# Mutating a nanobody against a tetratricopeptide repeat protein

A phenylalanine sits on one of the target's helices, with two of our nanobody's binding loops gathered around it. The target is a tetratricopeptide repeat protein from Phycisphaerae, possibly a single domain of it. All structures and binding outcomes here come from computation, not experiment.

Target sequence: MSNASDRLTKLQAMLERQPGDTFTLYAIGLEYKKAGDHERAIEHLDKVIQFDPGYCYAYYQKGQILETVGDIDAAKTVYQAGIASARAKGDAHALSELQGALQMIE

Starting nanobody: QVQLQESGGGLVQAGGSLRLSCAASGSTFSIDLMGWYRQAPGKQRELVAVINKNVSAYADSVKGRFTISRDNAKNTVYLQMDSLRPEDTAVYYCNALSRGFYGPDYWGQGTQVTVSS

A model of the two together, with the target as the first chain:
């Protein structure tokens, strides 16, 4: 029987108590990424972005997963969206990281 | 970078209590989830408890006996361990999960808890 990690199970329970908590959604997405469940990872990262379009880390992580599965065009698109978000927010660190990631695959 | 320092471990008789502390220092601006894990000799590290700012969750084996709490002003997480049993004997590790681009998990060095019968 396949089991989620201990932390994933607890994060899911915590999310039930606070359904819109973007960090909990982000953390669940990272647990699925670690487990190699790229579809569920992206699903949760998309929910993070839906609740908070300024959550620059979520764009970066989604782009990384898309590169891993070979969808380079989608990765470029999501990195570009993250760059726009970082600029609007004035987050120079996030901007630099997202620009670097896009540059590596252009 | 985040650094975690555990304290409060030691030797205690069965039925007794201990309180562990874990202080976070360094660049702590993104820490939203902290927790405790434990590892007994020859076993895998297992989750004991986690807490975000308002919600906690526990392993079934410690539910009702252990309480995790957090002092955000001090960037410190606590584990109150009551009704201790010999099977609680382990090295207890503090963990922090931060939002960020790199190094999502931070770990302390561990503190030994030994419960004698």
């Amino acid at each position: 029987m396949s089991n989620a990690s201990d932390r994933l199970t607890k994060l899911q329970a915590m999310l039930e108590r606070q359904p819109g908590d973007t960090f909990t959604l982000y953390a669940i997405g990272l647990e699925y990424k670690k487990a190699g469940d790229h579809e569920r990872a992206i699903e949760h990262l998309d929910k993070v972005i839906q609740f908070d379009p300024g959550y620059c880390y979520a764009y970066y992580q989604k782009g990384q997963i898309l590169e891993t599965v070979g969808d380079i065009d989608a990765a470029k698109t999501v990195y570009q969206a993250g760059i726009a978000s970082a600029r609007a927010k004035g987050d120079a660190h996030a901007l630099s990281e997202l620009q670097g990631a896009l540059q590596m695959i252009e | 970078q985040v650094q975690l320092q555990e304290s409060g471990g030691g030797l205690v008789q069965a039925g007794g209590s201990l309180r562990l502390s874990c202080a976070a220092s360094g660049s702590t601006f993104s820490i939203d989830l902290m927790g405790w894990y434990r590892q007994a000799p020859g076993k895998q590290r297992e989750l004991v408890a986690v807490i975000n700012k308002n919600v906690s969750a526990y392993a079934d084996s410690v539910k009702g006996r252990f309480t995790i709490s957090r002092d955000n002003a001090k960037n410190t997480v606590y584990l109150q361990m009551d009704s201790l049993r010999p099977e609680d004997t382990a090295v207890y590790y503090c963990n922090a999960l931060s939002r960020g681009f790199y190094g999502p998990d931070y770990w302390g060095q561990g503190t030994q808890v030994t419960v004698s019968s």

That phenylalanine is the target's Phe23, initially touched by the nanobody's CDR1 and CDR3. Residues are numbered sequentially along each chain, without an antibody numbering scheme. Each variant is built on, and compared with, the best design so far: the parent.

## Asn52 to His

Problem: The binder's Asn52, in CDR2, rests against the target's Met14. What does histidine do here?

Solution: It is expected to help, and this variant becomes the parent. His52 trades Met14 for a hydrogen bond to the target's Asp21 and packing against Phe23. A polar ring probably suits a spot where an acid lies beside an aromatic side chain.

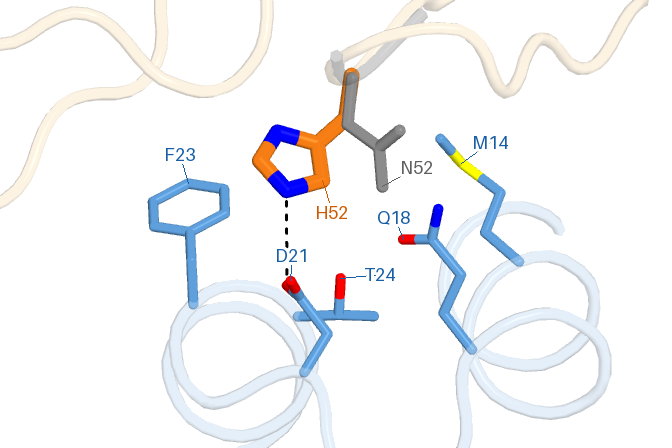
Asn52 to His, with the old side chain in gray, the new in orange, and target residues including Met14, Asp21 and Phe23 in blue. Each close-up shows one of several predicted models, with close polar atoms joined by dashes; the text counts only contacts that most of the models share.

## Asn95 to Glu

Problem: The binder's Asn95, in CDR3, hydrogen-bonds to the target's Arg7. How does glutamate compare?

Solution: The predicted effect is strongly negative. Glu95 forms a salt bridge with Arg7, but contacts elsewhere with the target's Lys10, Leu11 and Met14 are lost. Accommodating the longer side chain may disturb the fit along that helix.

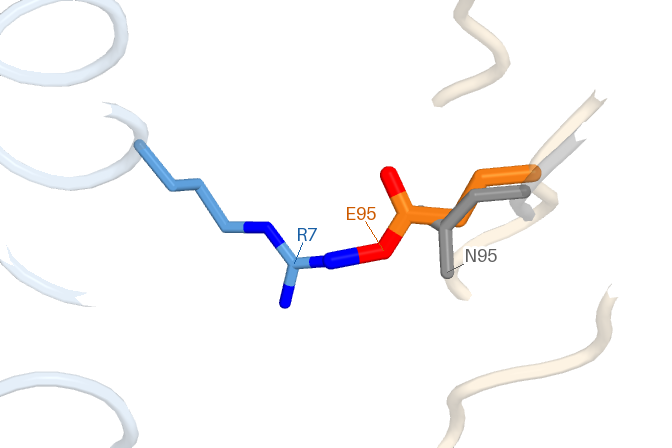
Asn95 to Glu beside the target's Arg7.

## Ser56 to Glu

Problem: In CDR2, the binder's Ser56 makes a backbone hydrogen bond to the target's Arg17. Does glutamate change anything?

Solution: The mutation is predicted to be neutral, so the parent stays. The bond survives, presumably because it does not depend on the side chain, and no salt bridge appears.

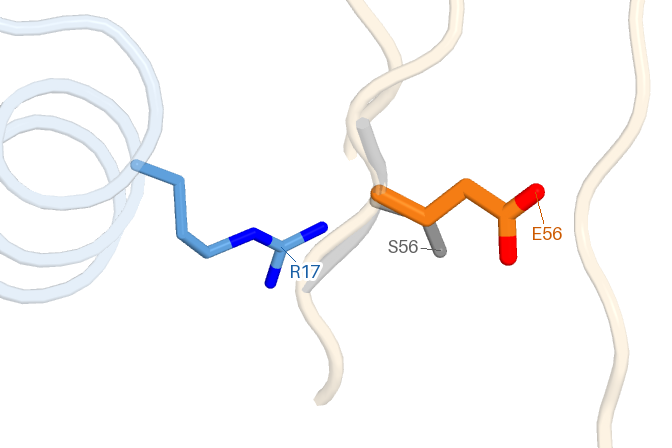
Ser56 to Glu beside the target's Arg17.

## Leu97 to Lys

Problem: The binder's Leu97, in CDR3, lies against the target's Phe23. What happens with lysine?

Solution: This variant is expected to be a much weaker binder, and it cannot be placed reliably on the target. A charge is plausibly a poor substitute for a hydrophobic group beside Phe23.

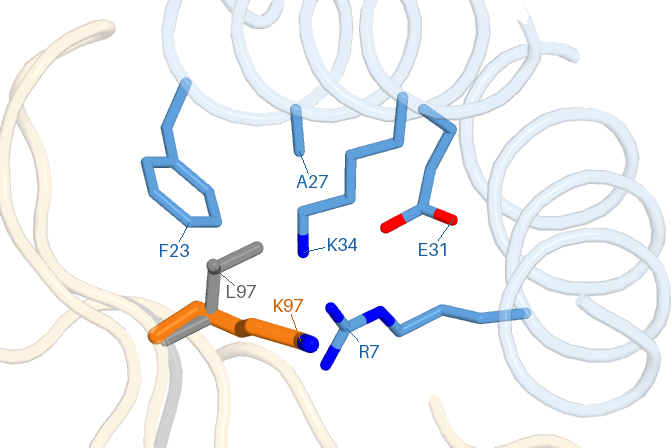
Leu97 to Lys, overlaid on the parent's pose, with the target's Arg7, Phe23, Ala27, Glu31 and Lys34.

## Asp32 to Ile

Problem: The binder's Asp32, in CDR1, also touches the target's Phe23. How does isoleucine fare?

Solution: It is expected to hurt badly. Ile32 contacts the target's Phe23, Tyr26 and Ala27, but the binder's Leu33 and Leu97 lose Phe23, and its backbone bond to Tyr26 passes from Gly100 to Arg99. The branched side chain seems to gain its packing at its neighbors' expense.

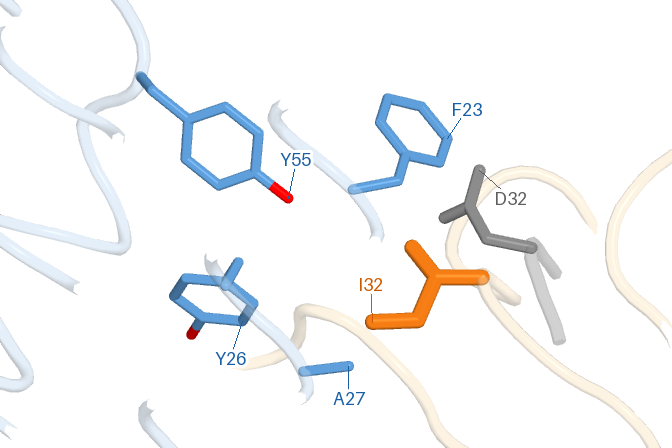
Asp32 to Ile with the target's Phe23, Tyr26, Ala27 and Tyr55.

## Lys53 to Trp and Gly100 to Val

Problem: The binder's Lys53, in CDR2, forms a salt bridge with the target's Asp21, while Gly100, in CDR3, makes a backbone hydrogen bond to Tyr26. What if they become tryptophan and valine?

Solution: The result is a far poorer predicted binder, with no dependable binding orientation. Tryptophan cannot form the salt bridge, and branched valine may strain the loop, but their effects cannot be separated.

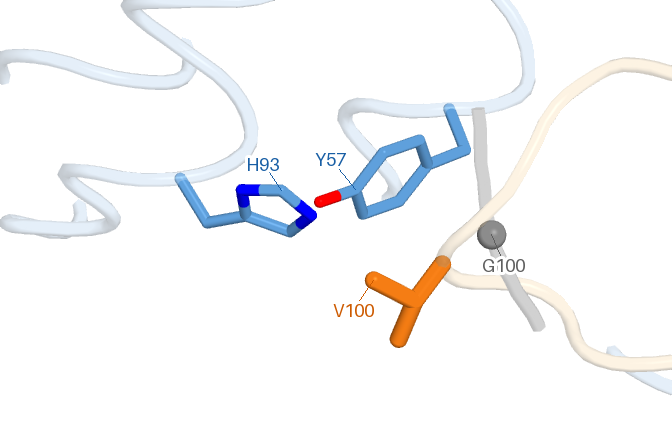
Gly100 to Val with the target's Tyr57 and His93.

## Asp32 to Asn and Asn95 to Lys

Problem: The binder's Asp32 touches the target's Phe23, and Asn95 bonds to Arg7. What do asparagine at 32 and lysine at 95 do together?

Solution: The pair is predicted to be strongly deleterious, and the modelled complex is uncertain. Lys95 could repel Arg7, though losing the acid at 32 may also contribute.

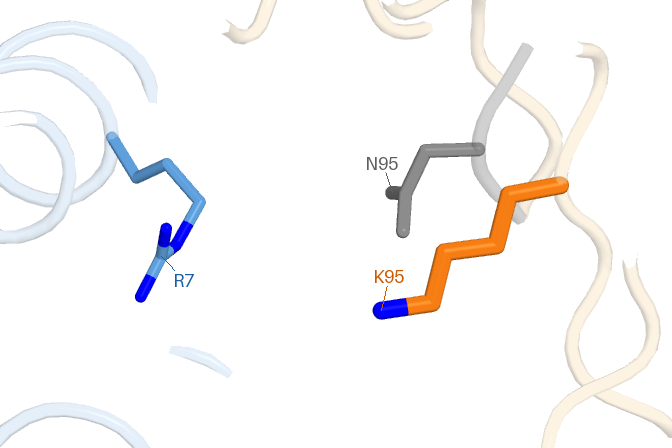
Asn95 to Lys beside the target's Arg7.

## Lys53 to His and Phe101 to His

Problem: The binder's Lys53 pairs with the target's Asp21, and Phe101, in CDR3, nestles among Tyr57, Tyr60, His93, Ala94 and Glu97. What if both become histidine?

Solution: Predicted binding is about the same, and the parent is retained. His53 only grazes Gln18 and Asp21, while His101 swaps that packing for a backbone bond to the target's Tyr26. The binder's Tyr102 now packs against Tyr57 and Tyr60, so a rearranged CDR3 may be compensating.

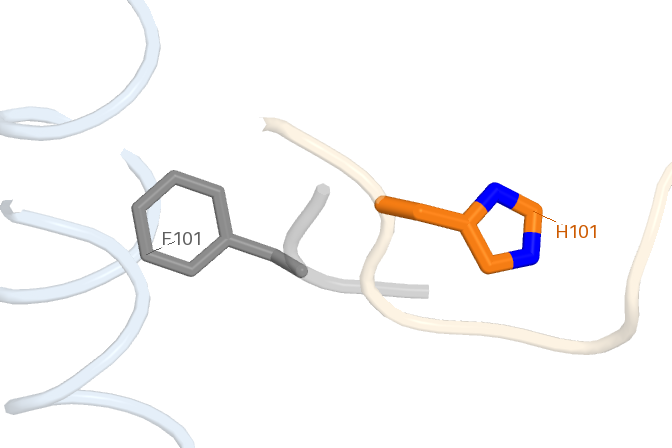
Phe101 to His, with the parent overlaid on the new pose and no target residue near enough to draw.

## Asp32 to Glu

Problem: The binder's Asp32 sits against the target's Phe23. What does glutamate, one carbon longer, do?

Solution: It is predicted to be beneficial and is carried forward. Glu32 still touches Phe23, so the contacts do not explain the gain. Perhaps the extra carbon lies along the ring while the charge stays in water.

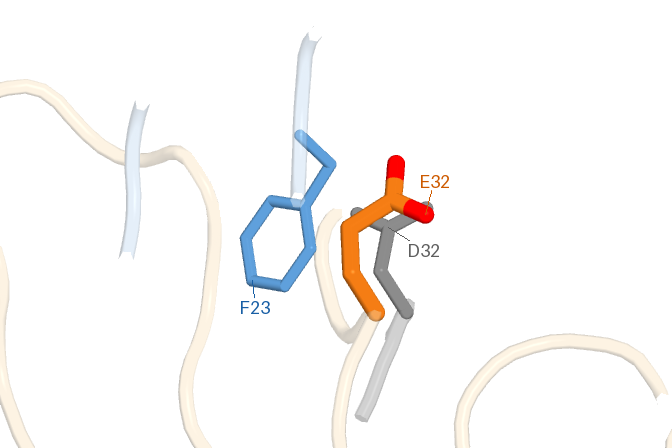
Asp32 to Glu beside the target's Phe23.

## Ile51 to Met and His52 to Val

Problem: In the binder's CDR2, Ile51 brushes the target's Met14, and His52 contacts Asp21 and Phe23. How do methionine and valine compare?

Solution: This variant is expected to be a weaker binder. Met51 remains marginal, while Val52 packs against Met14 and Phe23 but cannot hydrogen-bond to Asp21. That loss may matter, although neither mutation is tested alone.

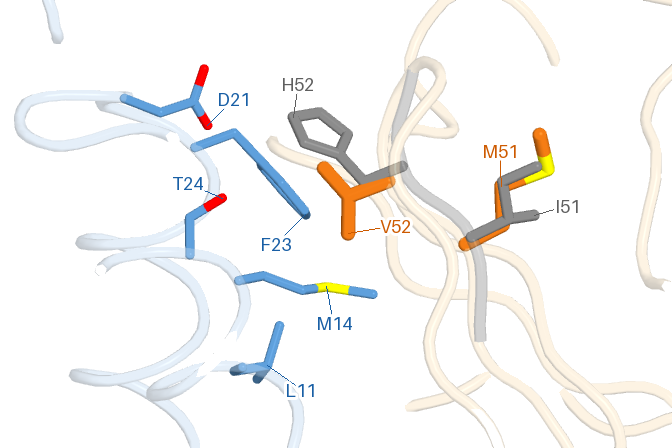
Ile51 to Met and His52 to Val with the target's Leu11, Met14, Asp21, Phe23 and Thr24.

## Val55 to Gly

Problem: The binder's Val55, in CDR2, lies against the target's Met14, Arg17 and Gln18. What is the effect of glycine?

Solution: The predicted effect is sharply negative. Gly55 hardly reaches Met14, the nanobody shifts, and its Lys53 loses the salt bridge to Asp21. Valine's bulk probably helps seat the whole loop.

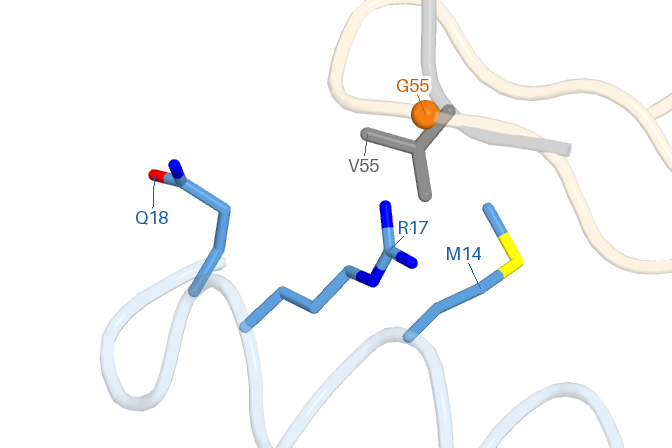
Val55 to Gly with the target's Met14, Arg17 and Gln18.

## Gly100 to Glu

Problem: The binder's Gly100 bonds through its backbone to the target's Tyr26. What happens with glutamate?

Solution: It is expected to make little difference and is not adopted. The backbone bond persists, suggesting that this position can accept at least an unbranched side chain.

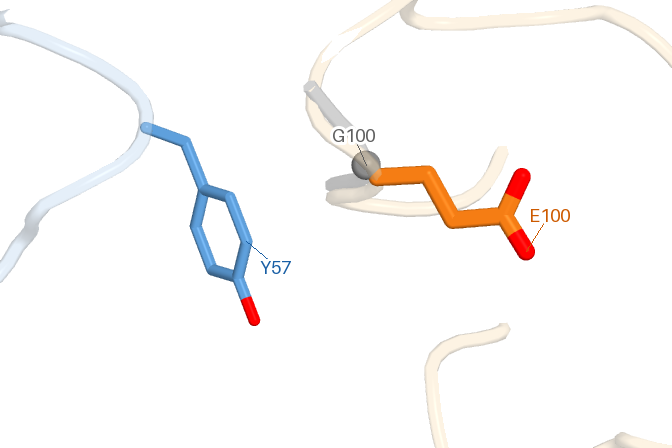
Gly100 to Glu near the target's Tyr57.

## Tyr58 to Arg

Problem: The binder's Tyr58, in CDR2, makes a backbone hydrogen bond to the target's Lys10. Does arginine alter the picture?

Solution: The swap is predicted to be neutral, leaving the parent in place. Arg58 keeps the bond, and its side chain probably stays clear of the target.

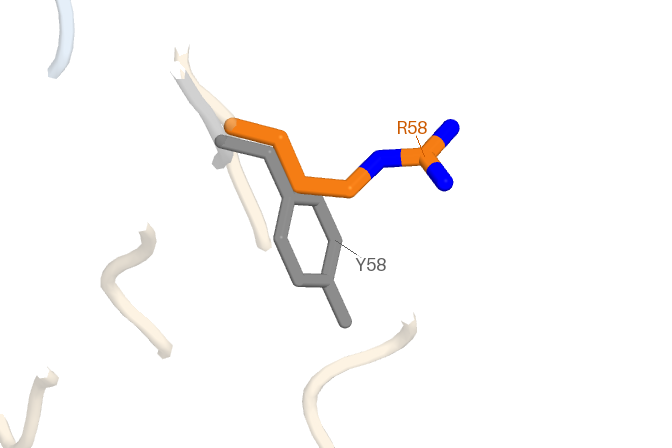
Tyr58 to Arg, with no target residue near enough to draw.

## Leu97 to Glu

Problem: The binder's Leu97 packs against the target's Phe23. What does a negative charge do here?

Solution: It is expected to hurt. The new glutamate leaves Phe23 for a salt bridge with the target's Arg7. CDR3 gains hydrogen bonds to Tyr26 and Tyr60, but the binder's Leu33 loses Leu11, and its Leu47 loses Asp6 and Arg7. As with lysine, a charge seems unable to replace the hydrophobic contact, though attraction to Arg7 may soften the cost.

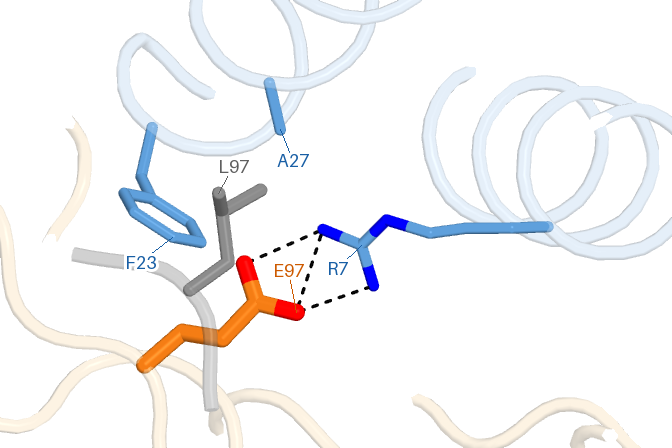
Leu97 to Glu with the target's Arg7, Phe23 and Ala27.

## Asp105 to Arg

Problem: The binder's Asp105, in CDR3, forms a salt bridge with the target's Arg7. What follows from reversing the charge?

Solution: This is a much poorer predicted binder. Arg105 pairs with the target's Glu31 but lies close to Arg7 and Lys34, and the binder's Tyr102 loses its hydrogen bond to the target's Glu97. Repulsion likely outweighs the new pairing.

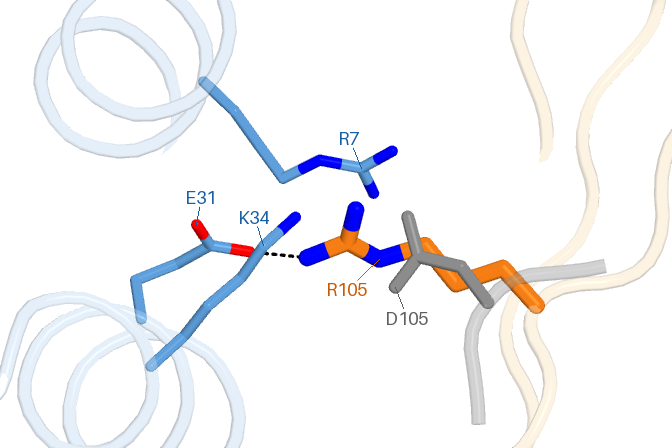
Asp105 to Arg with the target's Arg7, Glu31 and Lys34.

## Tyr102 to Arg

Problem: In CDR3, the binder's Tyr102 hydrogen-bonds to the target's Glu97. How does arginine fare?

Solution: The predicted effect is positive, making this the new parent. Arg102 forms a salt bridge with Glu97, while the binder's Arg99 gains packing against Tyr55 and its Asp105 pairs with Lys34. Matching the charge of an existing partner probably drives the gain.

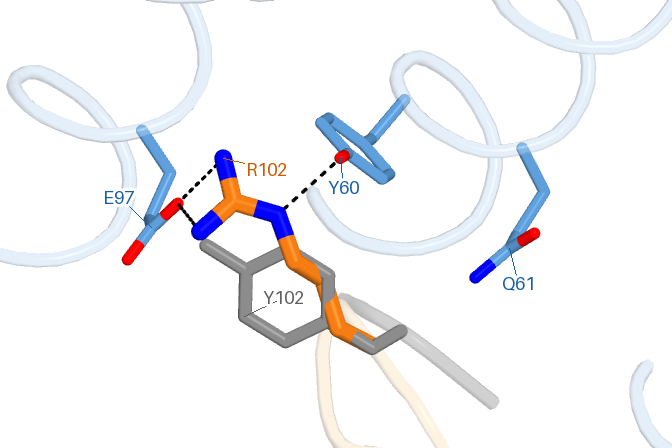
Tyr102 to Arg with the target's Tyr60, Gln61 and Glu97.

## Ala59 to Gly

Problem: The binder's Ala59, in CDR2, only skims the target's Lys10. Does glycine make a difference?

Solution: Predicted binding is essentially unchanged, so alanine stays. Gly59 is just as peripheral, suggesting that the methyl group contributes little.

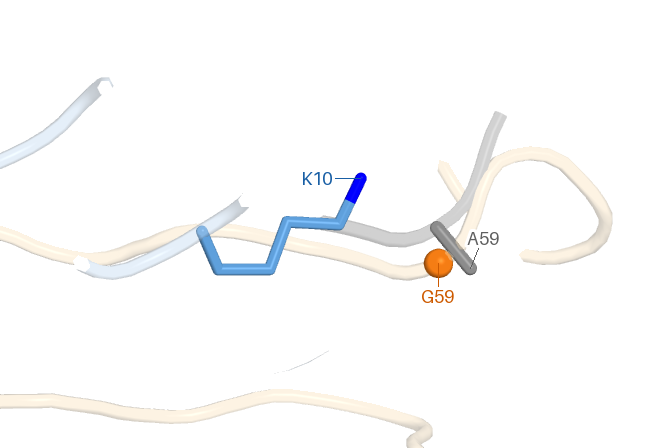
Ala59 to Gly near the target's Lys10.

## Leu33 to Tyr and Pro104 to Ile

Problem: The binder's Leu33, in CDR1, contacts the target's Leu11 and Phe23, while Pro104, in CDR3, scarcely reaches Leu30. What do tyrosine and isoleucine do together?

Solution: The variant is expected to be a stronger binder, and both mutations are kept. Tyr33 packs against Leu11, Met14, Phe23 and Thr24 and hydrogen-bonds to Thr24, while Ile104 covers Ala27 and Leu30. The binder's Tyr37 gains a bond to Arg7 and Val50 reaches Met14, although His52 loses Asp21 and Phe23. Fuller coverage of the hydrophobic surface is a plausible reason, but neither mutation can be credited alone.

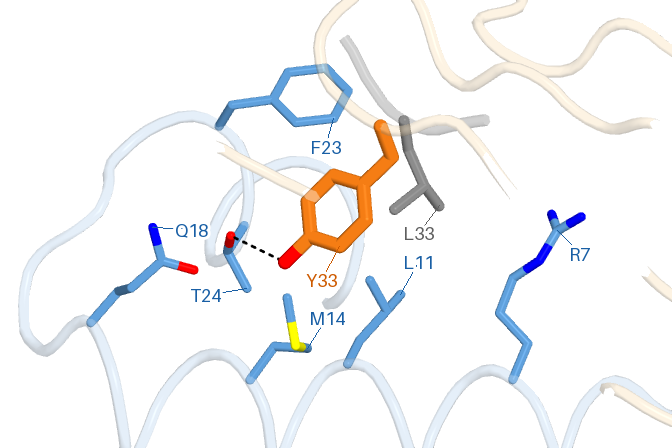
Leu33 to Tyr with the target's Arg7, Leu11, Met14, Gln18, Phe23 and Thr24.

## The resulting nanobody

That variant is the best overall, carrying Asp32 to Glu, Leu33 to Tyr, Asn52 to His, Tyr102 to Arg and Pro104 to Ile. It is a far better predicted binder than the starting design, with a confidently modelled interface.

Final nanobody: QVQLQESGGGLVQAGGSLRLSCAASGSTFSIEYMGWYRQAPGKQRELVAVIHKNVSAYADSVKGRFTISRDNAKNTVYLQMDSLRPEDTAVYYCNALSRGFRGIDYWGQGTQVTVSS

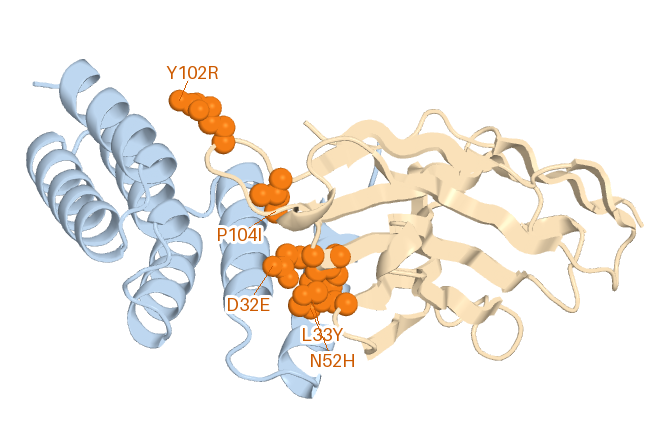
The final complex, with the target in pale blue, the binder in pale orange and the mutated side chains as orange spheres.

## What this target wants

The predictions favor close packing on the target's Leu11, Met14, Phe23, Ala27 and Leu30. On the binder, that means leucine at 97, valine at 55, and tyrosine at 33 together with isoleucine at 104. Glutamate is preferred at 32. Histidine at 52 is predicted to help, though its contacts are gone in the final model.

Around this patch, the predictions favor an acid at binder position 105 facing the target's Arg7, neutral asparagine at 95 bonding to that same arginine, and arginine at 102 facing the target's Glu97. The binder's Lys53 and Phe101 make modelled contacts but appear replaceable as a pair. Positions 56, 58 and 100, which bond through their backbones, each tolerate a different side chain, as does peripheral 59.

The predictions argue against charges at binder positions 95 and 97, a positive charge at 105, isoleucine at 32 and glycine at 55. A new salt bridge looks worthwhile here only when the surrounding packing survives.